Side-chain replacements in a nanobody modelled against a DUF3293 domain-containing protein

The starting design was a nanobody (VHH) placed against a DUF3293 domain-containing protein from Pseudomonadota. Structures and binding outcomes alike were computed by a model that assesses predicted interfaces, and nothing was measured. Residues are numbered sequentially along each chain, without an antibody numbering scheme.

Target sequence: MTTASLIPSETLFAYLETNFIVFDEQMFILRIGQYCPTLSHLYKIHKTKTCLFITAYNPYGQILNESVNLKRNIDLATELEDKALKYCPAEGKHPSGDWPSESSYLVLSLSLEESCELGKKYEQNAIVWCDSDCVPQLILLR

Starting nanobody sequence: QVQLQESGGGLVQAGGSLRLSCAASGSSIEDALLGWYRQAPGKQREFVAISYEDLSYYAGSVKGRFTISRDNAKNTVYLQMNSLEPEDTAVYYCNVQQIDSLYWGQGTQVTVSA

Backbone model:
């Protein structure tokens, strides 16, 4: 049986409209399907060719209170540090304001498979992953 | 694994129309996230259209002129391109995303002459 994604269509399209804001020394924005030249520069500086935009907030789109979400993100950041991964703070923000903003991380040097495993661990609907072409892609996890 | 083959590209005069096809094999596209991207000479690949279920999302530069659609029985995704402009000249790629996976086609050339 071919099973449709469990992600509601409205939620998926909200991701497509979302600004994925990265708070590096030079703040920049990732958008699904749009080349990011600042990311290309970041790849060169860190000698890497992949990145993952991920949050632990609001598992499966279920809005939790801020203290629970913060703890989940602290757990995620701790895991990133335990694995010696380079990462920066980030935020997913929909321009309409109809969707809650989510504190996030941009993580360098994970493969697509590793990125999907991490996103599933933190019960996310989707992740944003980018290969060496610096054109971010929405990757569905469920 | 999914394999994708684009077709339908070619040379067309400005104001004309083309319909691109992307035939998928190896898995059904019925529940997949479908996309069209393009890469103009000397530029980077850019988003054109994305479709999921009965909803579609378009780049601003093509909205109202291009339409993404699918035929699940033929396992094929389409891009109808109307009112073509020289700036639409590019190699057009389809992509198919299933859970945990991303597949790209080989591309088909569209050239729009003045």
């Amino acid at each position: 049986m071919t099973t449709a994604s469990l992600i509601p269509s409205e939620t998926l399209f909200a991701y497509l409209e979302t600004n994925f804001i990265v708070f590096d020394e030079q703040m920049f924005i990732l958008r699904i399907g749009q080349y990011c030249p600042t990311l290309s520069h970041l790849y060169k500086i860190h000698k890497t060719k992949t990145c993952l935009f991920i949050t632990a907030y609001n598992p499966y789109g279920q809005i939790l209170n801020e203290s629970v979400n913060l703890k989940r993100n602290i757990d995620l950041a701790t895991e990133l540090e335990d694995k010696a991964l380079k990462y920066c703070p980030a935020e997913g923000k929909h321009p309409s304001g109809d969707w809650p903003s989510e504190s996030s991380y941009l993580v360098l040097s994970l493969s697509l498979e590793e990125s999907c495993e991490l996103g599933k661990k933190y019960e996310q609907n989707a992740i944003v992953w980018c290969d060496s072409d610096c054109v971010p892609q929405l990757i569905l996890l469920r | 694994q999914v394999q994708l083959q684009e077709s339908g590209g070619g040379l067309v005069q400005a104001g004309g129309s083309l319909r691109l096809s992307c035939a998928a094999s190896g898995s059904s596209i019925e529940d997949a996230l479908l996309g069209w991207y393009r890469q103009a000479p000397g530029k980077q690949r850019e988003f054109v259209a994305i479709s999921y279920e009965d909803l579609s999302y378009y780049a601003g530069s093509v909205k109202g002129r291009f339409t993404i659609s699918r035929d699940n029985a033929k396992n094929t995704v389409y891009l109808q391109m109307n009112s073509l402009e020289p700036e639409d000249t590019a190699v057009y790629y389809c992509n198919v995303q299933q859970i945990d996976s991303l597949y790209w086609g080989q591309g088909t050339q569209v050239t729009v002459s003045a």

The nanobody's CDR2 lay along the target helix bearing S9, L12, F13 and L16, while CDR1 reached the target's N-terminal loop at A4. CDR3 ran beside the target strand Q137 to L140 and extended to a helix carrying C116 and K120. Framework residues met the target loop containing G33 and Y35. Each round applied one or more replacements to the best design so far, called the parent, and was compared with it.

Round 1 introduced I99P in CDR3, where the isoleucine packed against the target's terminal L141 and R142. By the model, the variant was about as likely to bind as the parent, which was retained. Proline touched R142 but not L141. Elsewhere, binder Y52 gained a hydrogen bond to the backbone of target I7, and binder N95 lost its bond to target Q137. The site apparently accommodated a smaller, more rigid residue.

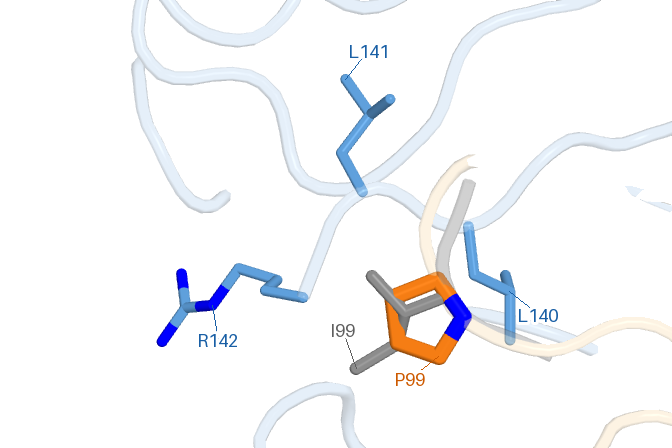
I99P beside target L140, L141 and R142, with the old side chain in gray, the new one in orange and target residues in blue. Only one of the repeated predictions is pictured each time, with dashes for its possible hydrogen bonds; some don't hold up in repeat predictions, and the text doesn't count them.

In round 2, Y57F removed the hydroxyl from a CDR2 tyrosine resting on target F13 and L16. The predicted likelihood of binding was essentially unchanged, and the parent stayed. Phenylalanine kept both contacts and also touched target E17, suggesting that the ring was sufficient for this hydrophobic patch.

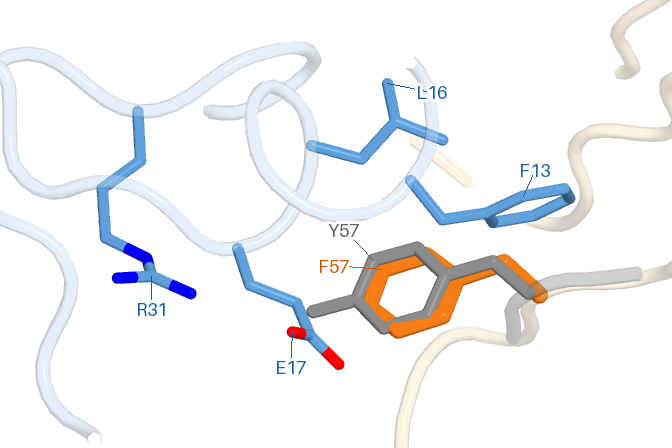
Y57F with target F13, L16, E17 and R31.

Round 3 combined I50V+Y52W in CDR2. Binder I50 had packed on target L16, while Y52 had hydrogen-bonded to target S5 and lain against S5, S9 and L12. The model judged this variant far less likely to bind, and it was discarded. No reliable binding arrangement emerged, leaving no new contacts to examine. Tryptophan may have fitted poorly between the target's loop and helix, or valine may have left a gap, but the effects could not be separated.

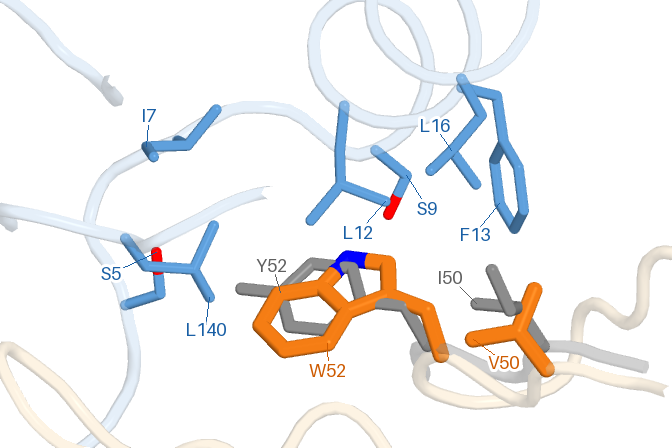
I50V+Y52W with target S5, I7, S9, L12, F13, L16 and L140.

Round 4 tested S28V+L55F. The CDR1 serine only grazed target T2, and the CDR2 leucine packed against target S9 and F13. Binding was predicted to be about as likely as before, so neither replacement was kept. Valine made no consistent contact with the target, and phenylalanine had the same partners as leucine. The larger ring seemed to find no additional surface to cover.

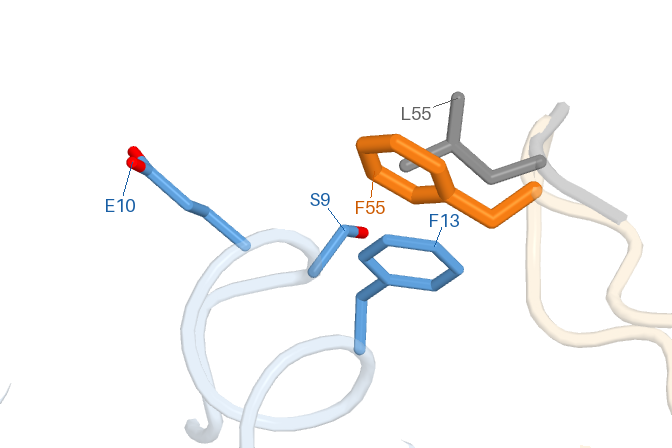
L55F near target S9, E10 and F13.

In round 5, E53Q replaced a CDR2 glutamate that hydrogen-bonded to target S9. This design was more likely to bind, by the model, and became the parent. Glutamine only brushed target I7 and S9. Binder Y52 gained the bond to the target I7 backbone and binder N95 lost its bond to target Q137, but the same exchange had brought no benefit in round 1. The contacts therefore did not explain the gain. One possibility is that a neutral side chain cost less to withdraw from water than a carboxylate without a positive partner.

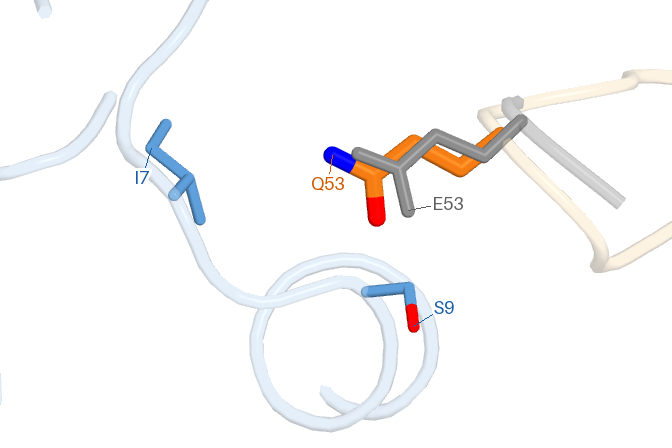
E53Q beside target I7 and S9.

Round 6 paired Y52W+L102V. The CDR2 tyrosine now bonded to target S5 and the I7 backbone while packing on S5, S9 and L12, and the CDR3 leucine lay on target Q137 and I139. The computed likelihood of binding fell sharply, and the E53Q parent was retained. Again the model could not place the nanobody with confidence. As the replacement shared with round 3, Y52W was the likelier cause, although it was not tested alone.

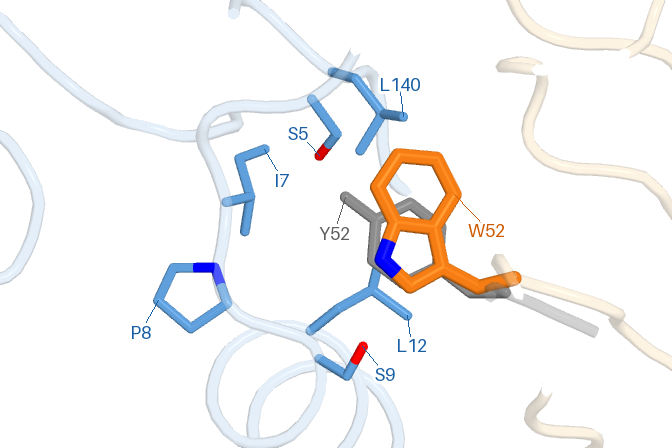
Y52W with target S5, I7, P8, S9, L12 and L140.

Round 7 made the replacement D31G in CDR1, removing an aspartate side chain that rested against target A4. The model rated the result more likely to bind, and it was carried forward together with E53Q. Glycine formed a main-chain hydrogen bond with the backbone of target S5, and nearby binder L33 began to pack on target L140. The small size and flexibility of glycine probably let the two backbones approach, and the loss of another negative charge may have helped.

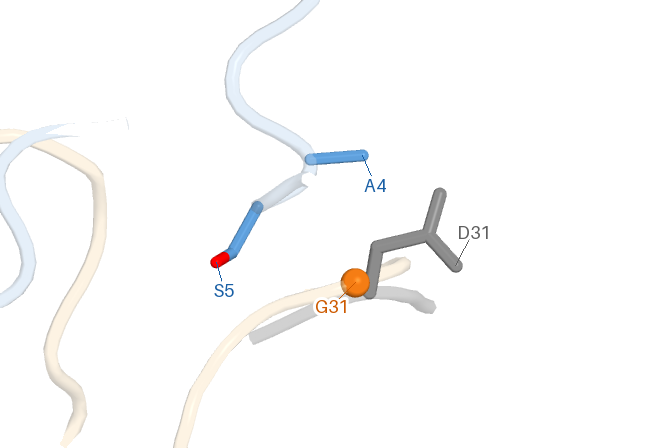
D31G next to target A4 and S5.

In round 8, Q53Y+Q97N altered CDR2 and CDR3 together. In the parent, binder Q53 packed on target S9 and binder Q97 hydrogen-bonded to target Q137. Binding became more likely, by the model, and both replacements joined D31G in the new parent. Tyrosine bonded to the backbone of target S5. Asparagine only skimmed the target strand from Q137 to L140, while binder N95 recovered its bond to Q137. A firmer hold on the N-terminal loop or a better arrangement around Q137 could have been responsible, so neither replacement could be credited individually.

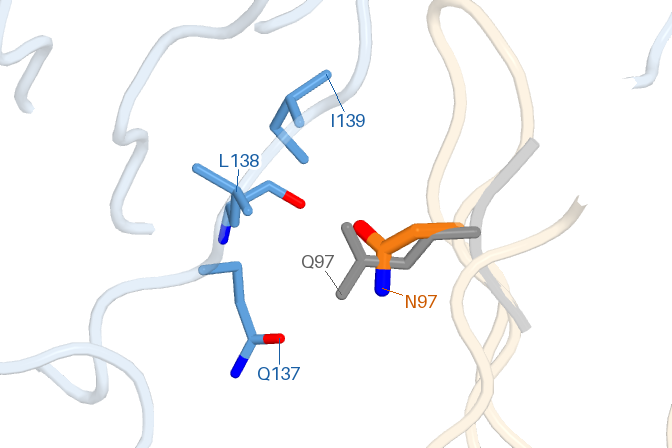
Q97N beside target Q137, L138 and I139.

Round 9 examined Y53W, enlarging the CDR2 residue that now bonded to the target S5 backbone. The model found no appreciable difference in how likely binding was, and tyrosine was kept. Tryptophan also bonded to that backbone and added packing on target A4. Either neutral aromatic residue could apparently serve here, with little to gain from the extra surface.

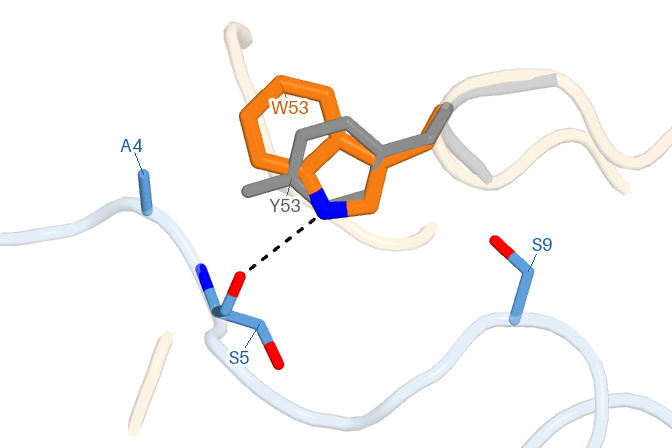
Y53W with target A4, S5 and S9.

In round 10, L102K put a positive charge in place of the CDR3 leucine lying on target Q137 and I139. The variant and its parent were about equally likely to bind in the model, and the parent stood. Lysine kept both contacts, reached target W129 and formed a salt bridge with target D131. The hydrogen bond to Q137 passed from binder N95 to N97. The salt bridge may have done little more than repay the cost of stripping water from the charged groups.

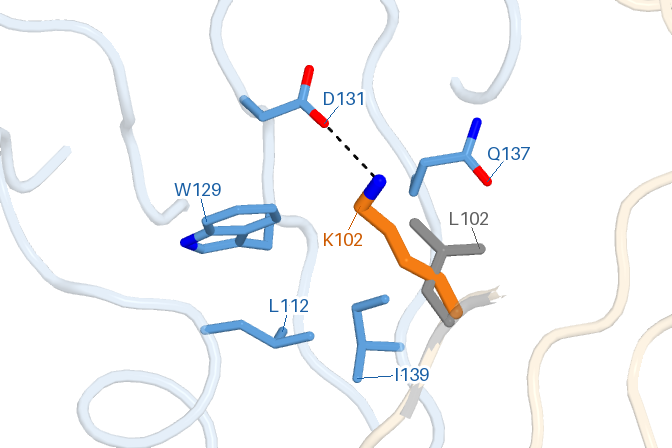
L102K among target L112, W129, D131, Q137 and I139.

Round 11 shortened a CDR2 side chain with L55V, at a position where leucine now packed only on target F13. Predicted binding was neither more nor less likely, and leucine stayed. Valine preserved the F13 contact. Together with round 4, this suggested that hydrophobic residues of quite different sizes could cover this spot.

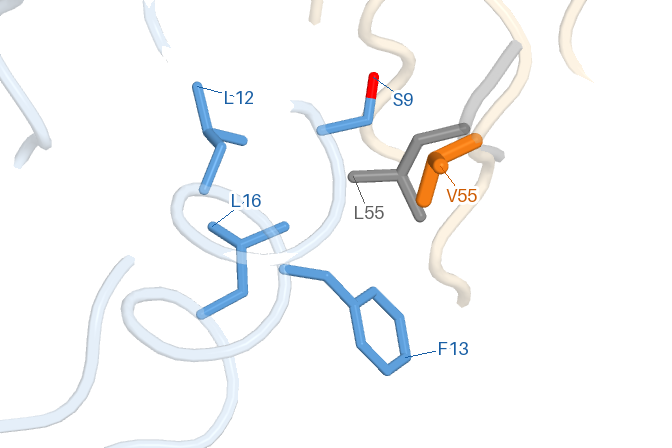
L55V with target S9, L12, F13 and L16.

Round 12 brought together L33M+Y52A. The CDR1 leucine packed on target L12, L138 and L140. The CDR2 tyrosine touched target S5, I7, S9 and L12, with hydrogen bonds to S5 and the I7 backbone. By the model this design was less likely to bind, and it was set aside. Methionine retained only L138, and alanine only L12. Binder Y53 traded its bond to the target S5 backbone for another with that serine and packed on S9, while binder I99 lost touch with target T3. Thinner packing between the target's helix and strand, along with the missing tyrosine bonds, probably explained the decline, to which either replacement could have contributed.

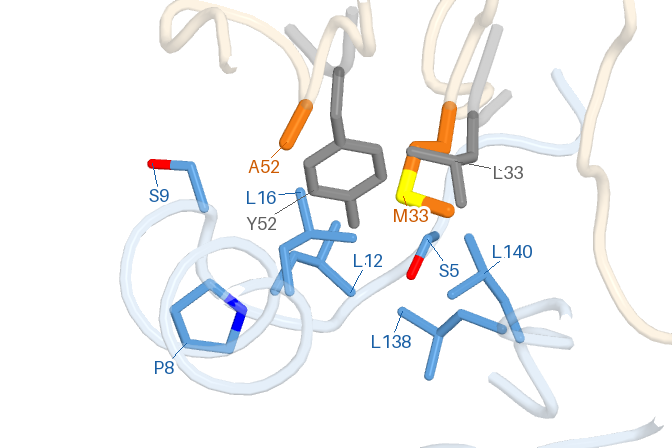
L33M+Y52A with target S5, P8, S9, L12, L16, L138 and L140.

Round 13 tested D100Y in CDR3. The aspartate packed on target C116 and K120, formed a salt bridge with K120, and bonded through its main chain to the backbone of target L140. The modelled likelihood of binding held steady, and the parent was unchanged. Tyrosine gave up the salt bridge but kept the packing and the backbone bond, and also touched target L141. Either the charge pair contributed little or the added packing offset its loss.

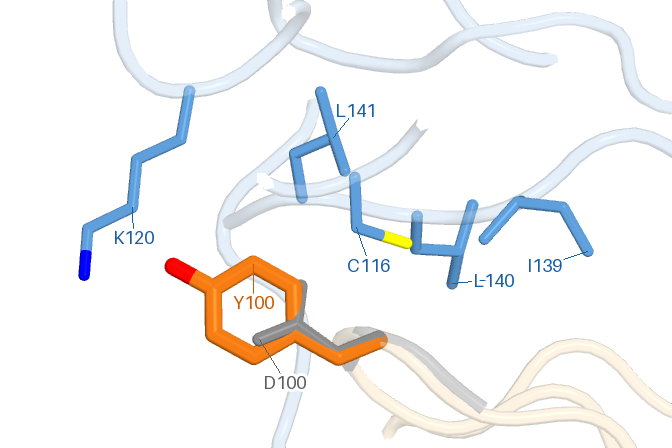
D100Y near target C116, K120, I139, L140 and L141.

In round 14, D100E+L102S lengthened that same aspartate and replaced the CDR3 leucine over target Q137 and I139 with a small polar residue. The pair left the design about as likely to bind, by the model, and was not adopted. Glutamate reproduced the contacts of aspartate. Serine made only glancing contact with target I139, and binder N95 lost its bond to target Q137. Unless the two replacements compensated for each other, the packing at position 102 was dispensable, which further implicated Y52W in round 6.

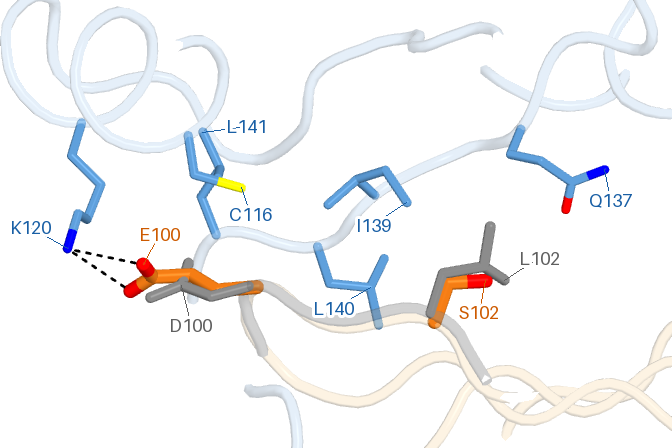
D100E+L102S with target C116, K120, Q137, I139, L140 and L141.

Round 15 applied E30Q+Y52I. The CDR1 glutamate lay at the fringe of the interface near target A4, while the CDR2 tyrosine bridged target S5 and I7 in the loop and S9 and L12 in the helix. The model made this variant much less likely to bind, and the parent was retained. Glutamine grazed target T2. Isoleucine made no hydrogen bonds to the target and sat farther along its helix, on L12, F13 and L16. Binder Y53 took up the target I7 backbone bond and packed on S9 and L12, but binder G31 lost its bond to target S5, and binder L33 parted from target L12 and L140. Losing the tyrosine probably unsettled both CDRs, although a contribution from E30Q could not be excluded.

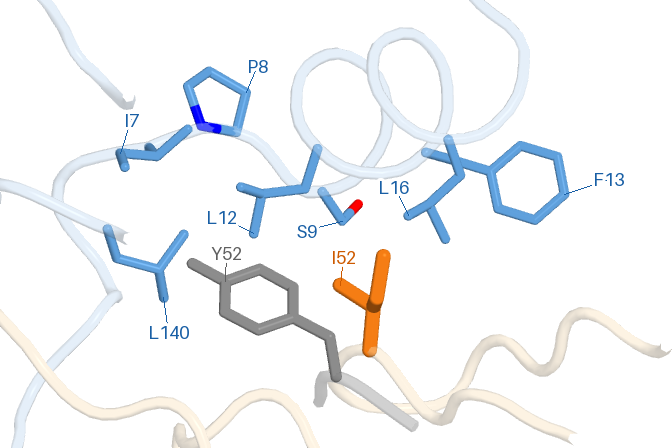
Y52I with target I7, P8, S9, L12, F13, L16 and L140.

In round 16, L102Y placed an aromatic ring where the CDR3 leucine met target Q137 and I139. Binding was about as likely as for the parent, according to the model, and leucine remained. Tyrosine kept those contacts, extended to target L112 and W129, and hydrogen-bonded to target D131. Meanwhile, binder N95 and W104 lost their contacts with target Q137. Gains and losses may have cancelled, although the similar outcomes with lysine and serine suggested a broadly tolerant position.

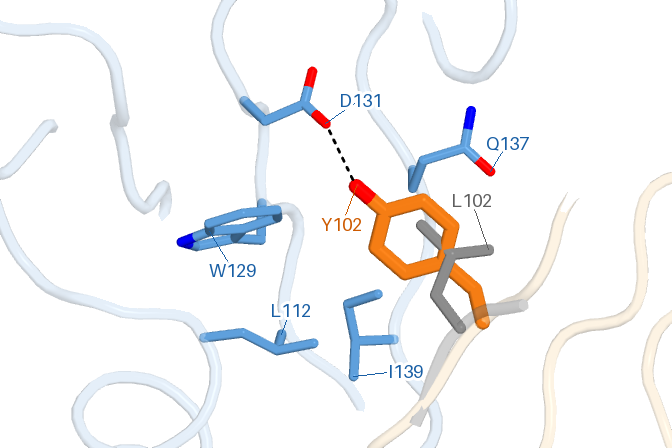
L102Y among target L112, W129, D131, Q137 and I139.

The best design overall came from round 8 and differed from the start by D31G+E53Y+Q97N. By the model it was far more likely to bind than the starting nanobody, and its interface was predicted with confidence.

Final nanobody sequence: QVQLQESGGGLVQAGGSLRLSCAASGSSIEGALLGWYRQAPGKQREFVAISYYDLSYYAGSVKGRFTISRDNAKNTVYLQMNSLEPEDTAVYYCNVNQIDSLYWGQGTQVTVSA

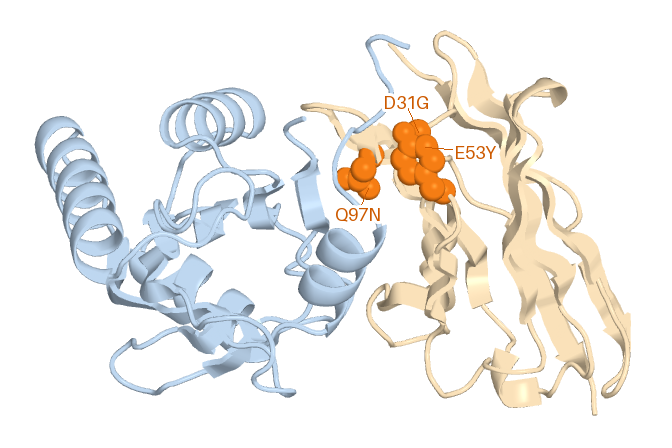
The whole final complex, with the target in pale blue, the binder in pale orange and side chains that differ from the start as orange spheres.

Against this target, the predictions favored a close fit to the N-terminal loop and the adjoining helix. Tyrosine at binder position 52 appeared central, combining packing with hydrogen bonds to target S5 and I7. Every variant with tryptophan, alanine or isoleucine there was predicted to be less likely to bind, though each carried a second replacement. Glycine was preferred at binder position 31, where it met the target S5 backbone, and a neutral residue at 53, with tyrosine and tryptophan performing alike. The best design also kept hydrophobic side chains at binder positions 33, 50, 55 and 57, covering target L12, F13, L16, L138 and L140.

Along the target strand, that design relied on the backbone bond from binder position 100 to L140 and on hydrogen bonds from binder Y37 and N95 to Q137, with asparagine alongside at 97. Binder F47 held the target loop at G33, although the framework was never varied. Binder positions 99, 100 and 102 accepted different side chains without predicted gain, even when a salt bridge or more packing was added. The predictions argued chiefly against displacing the binder's Y52 and against the original acidic residues at its positions 31 and 53.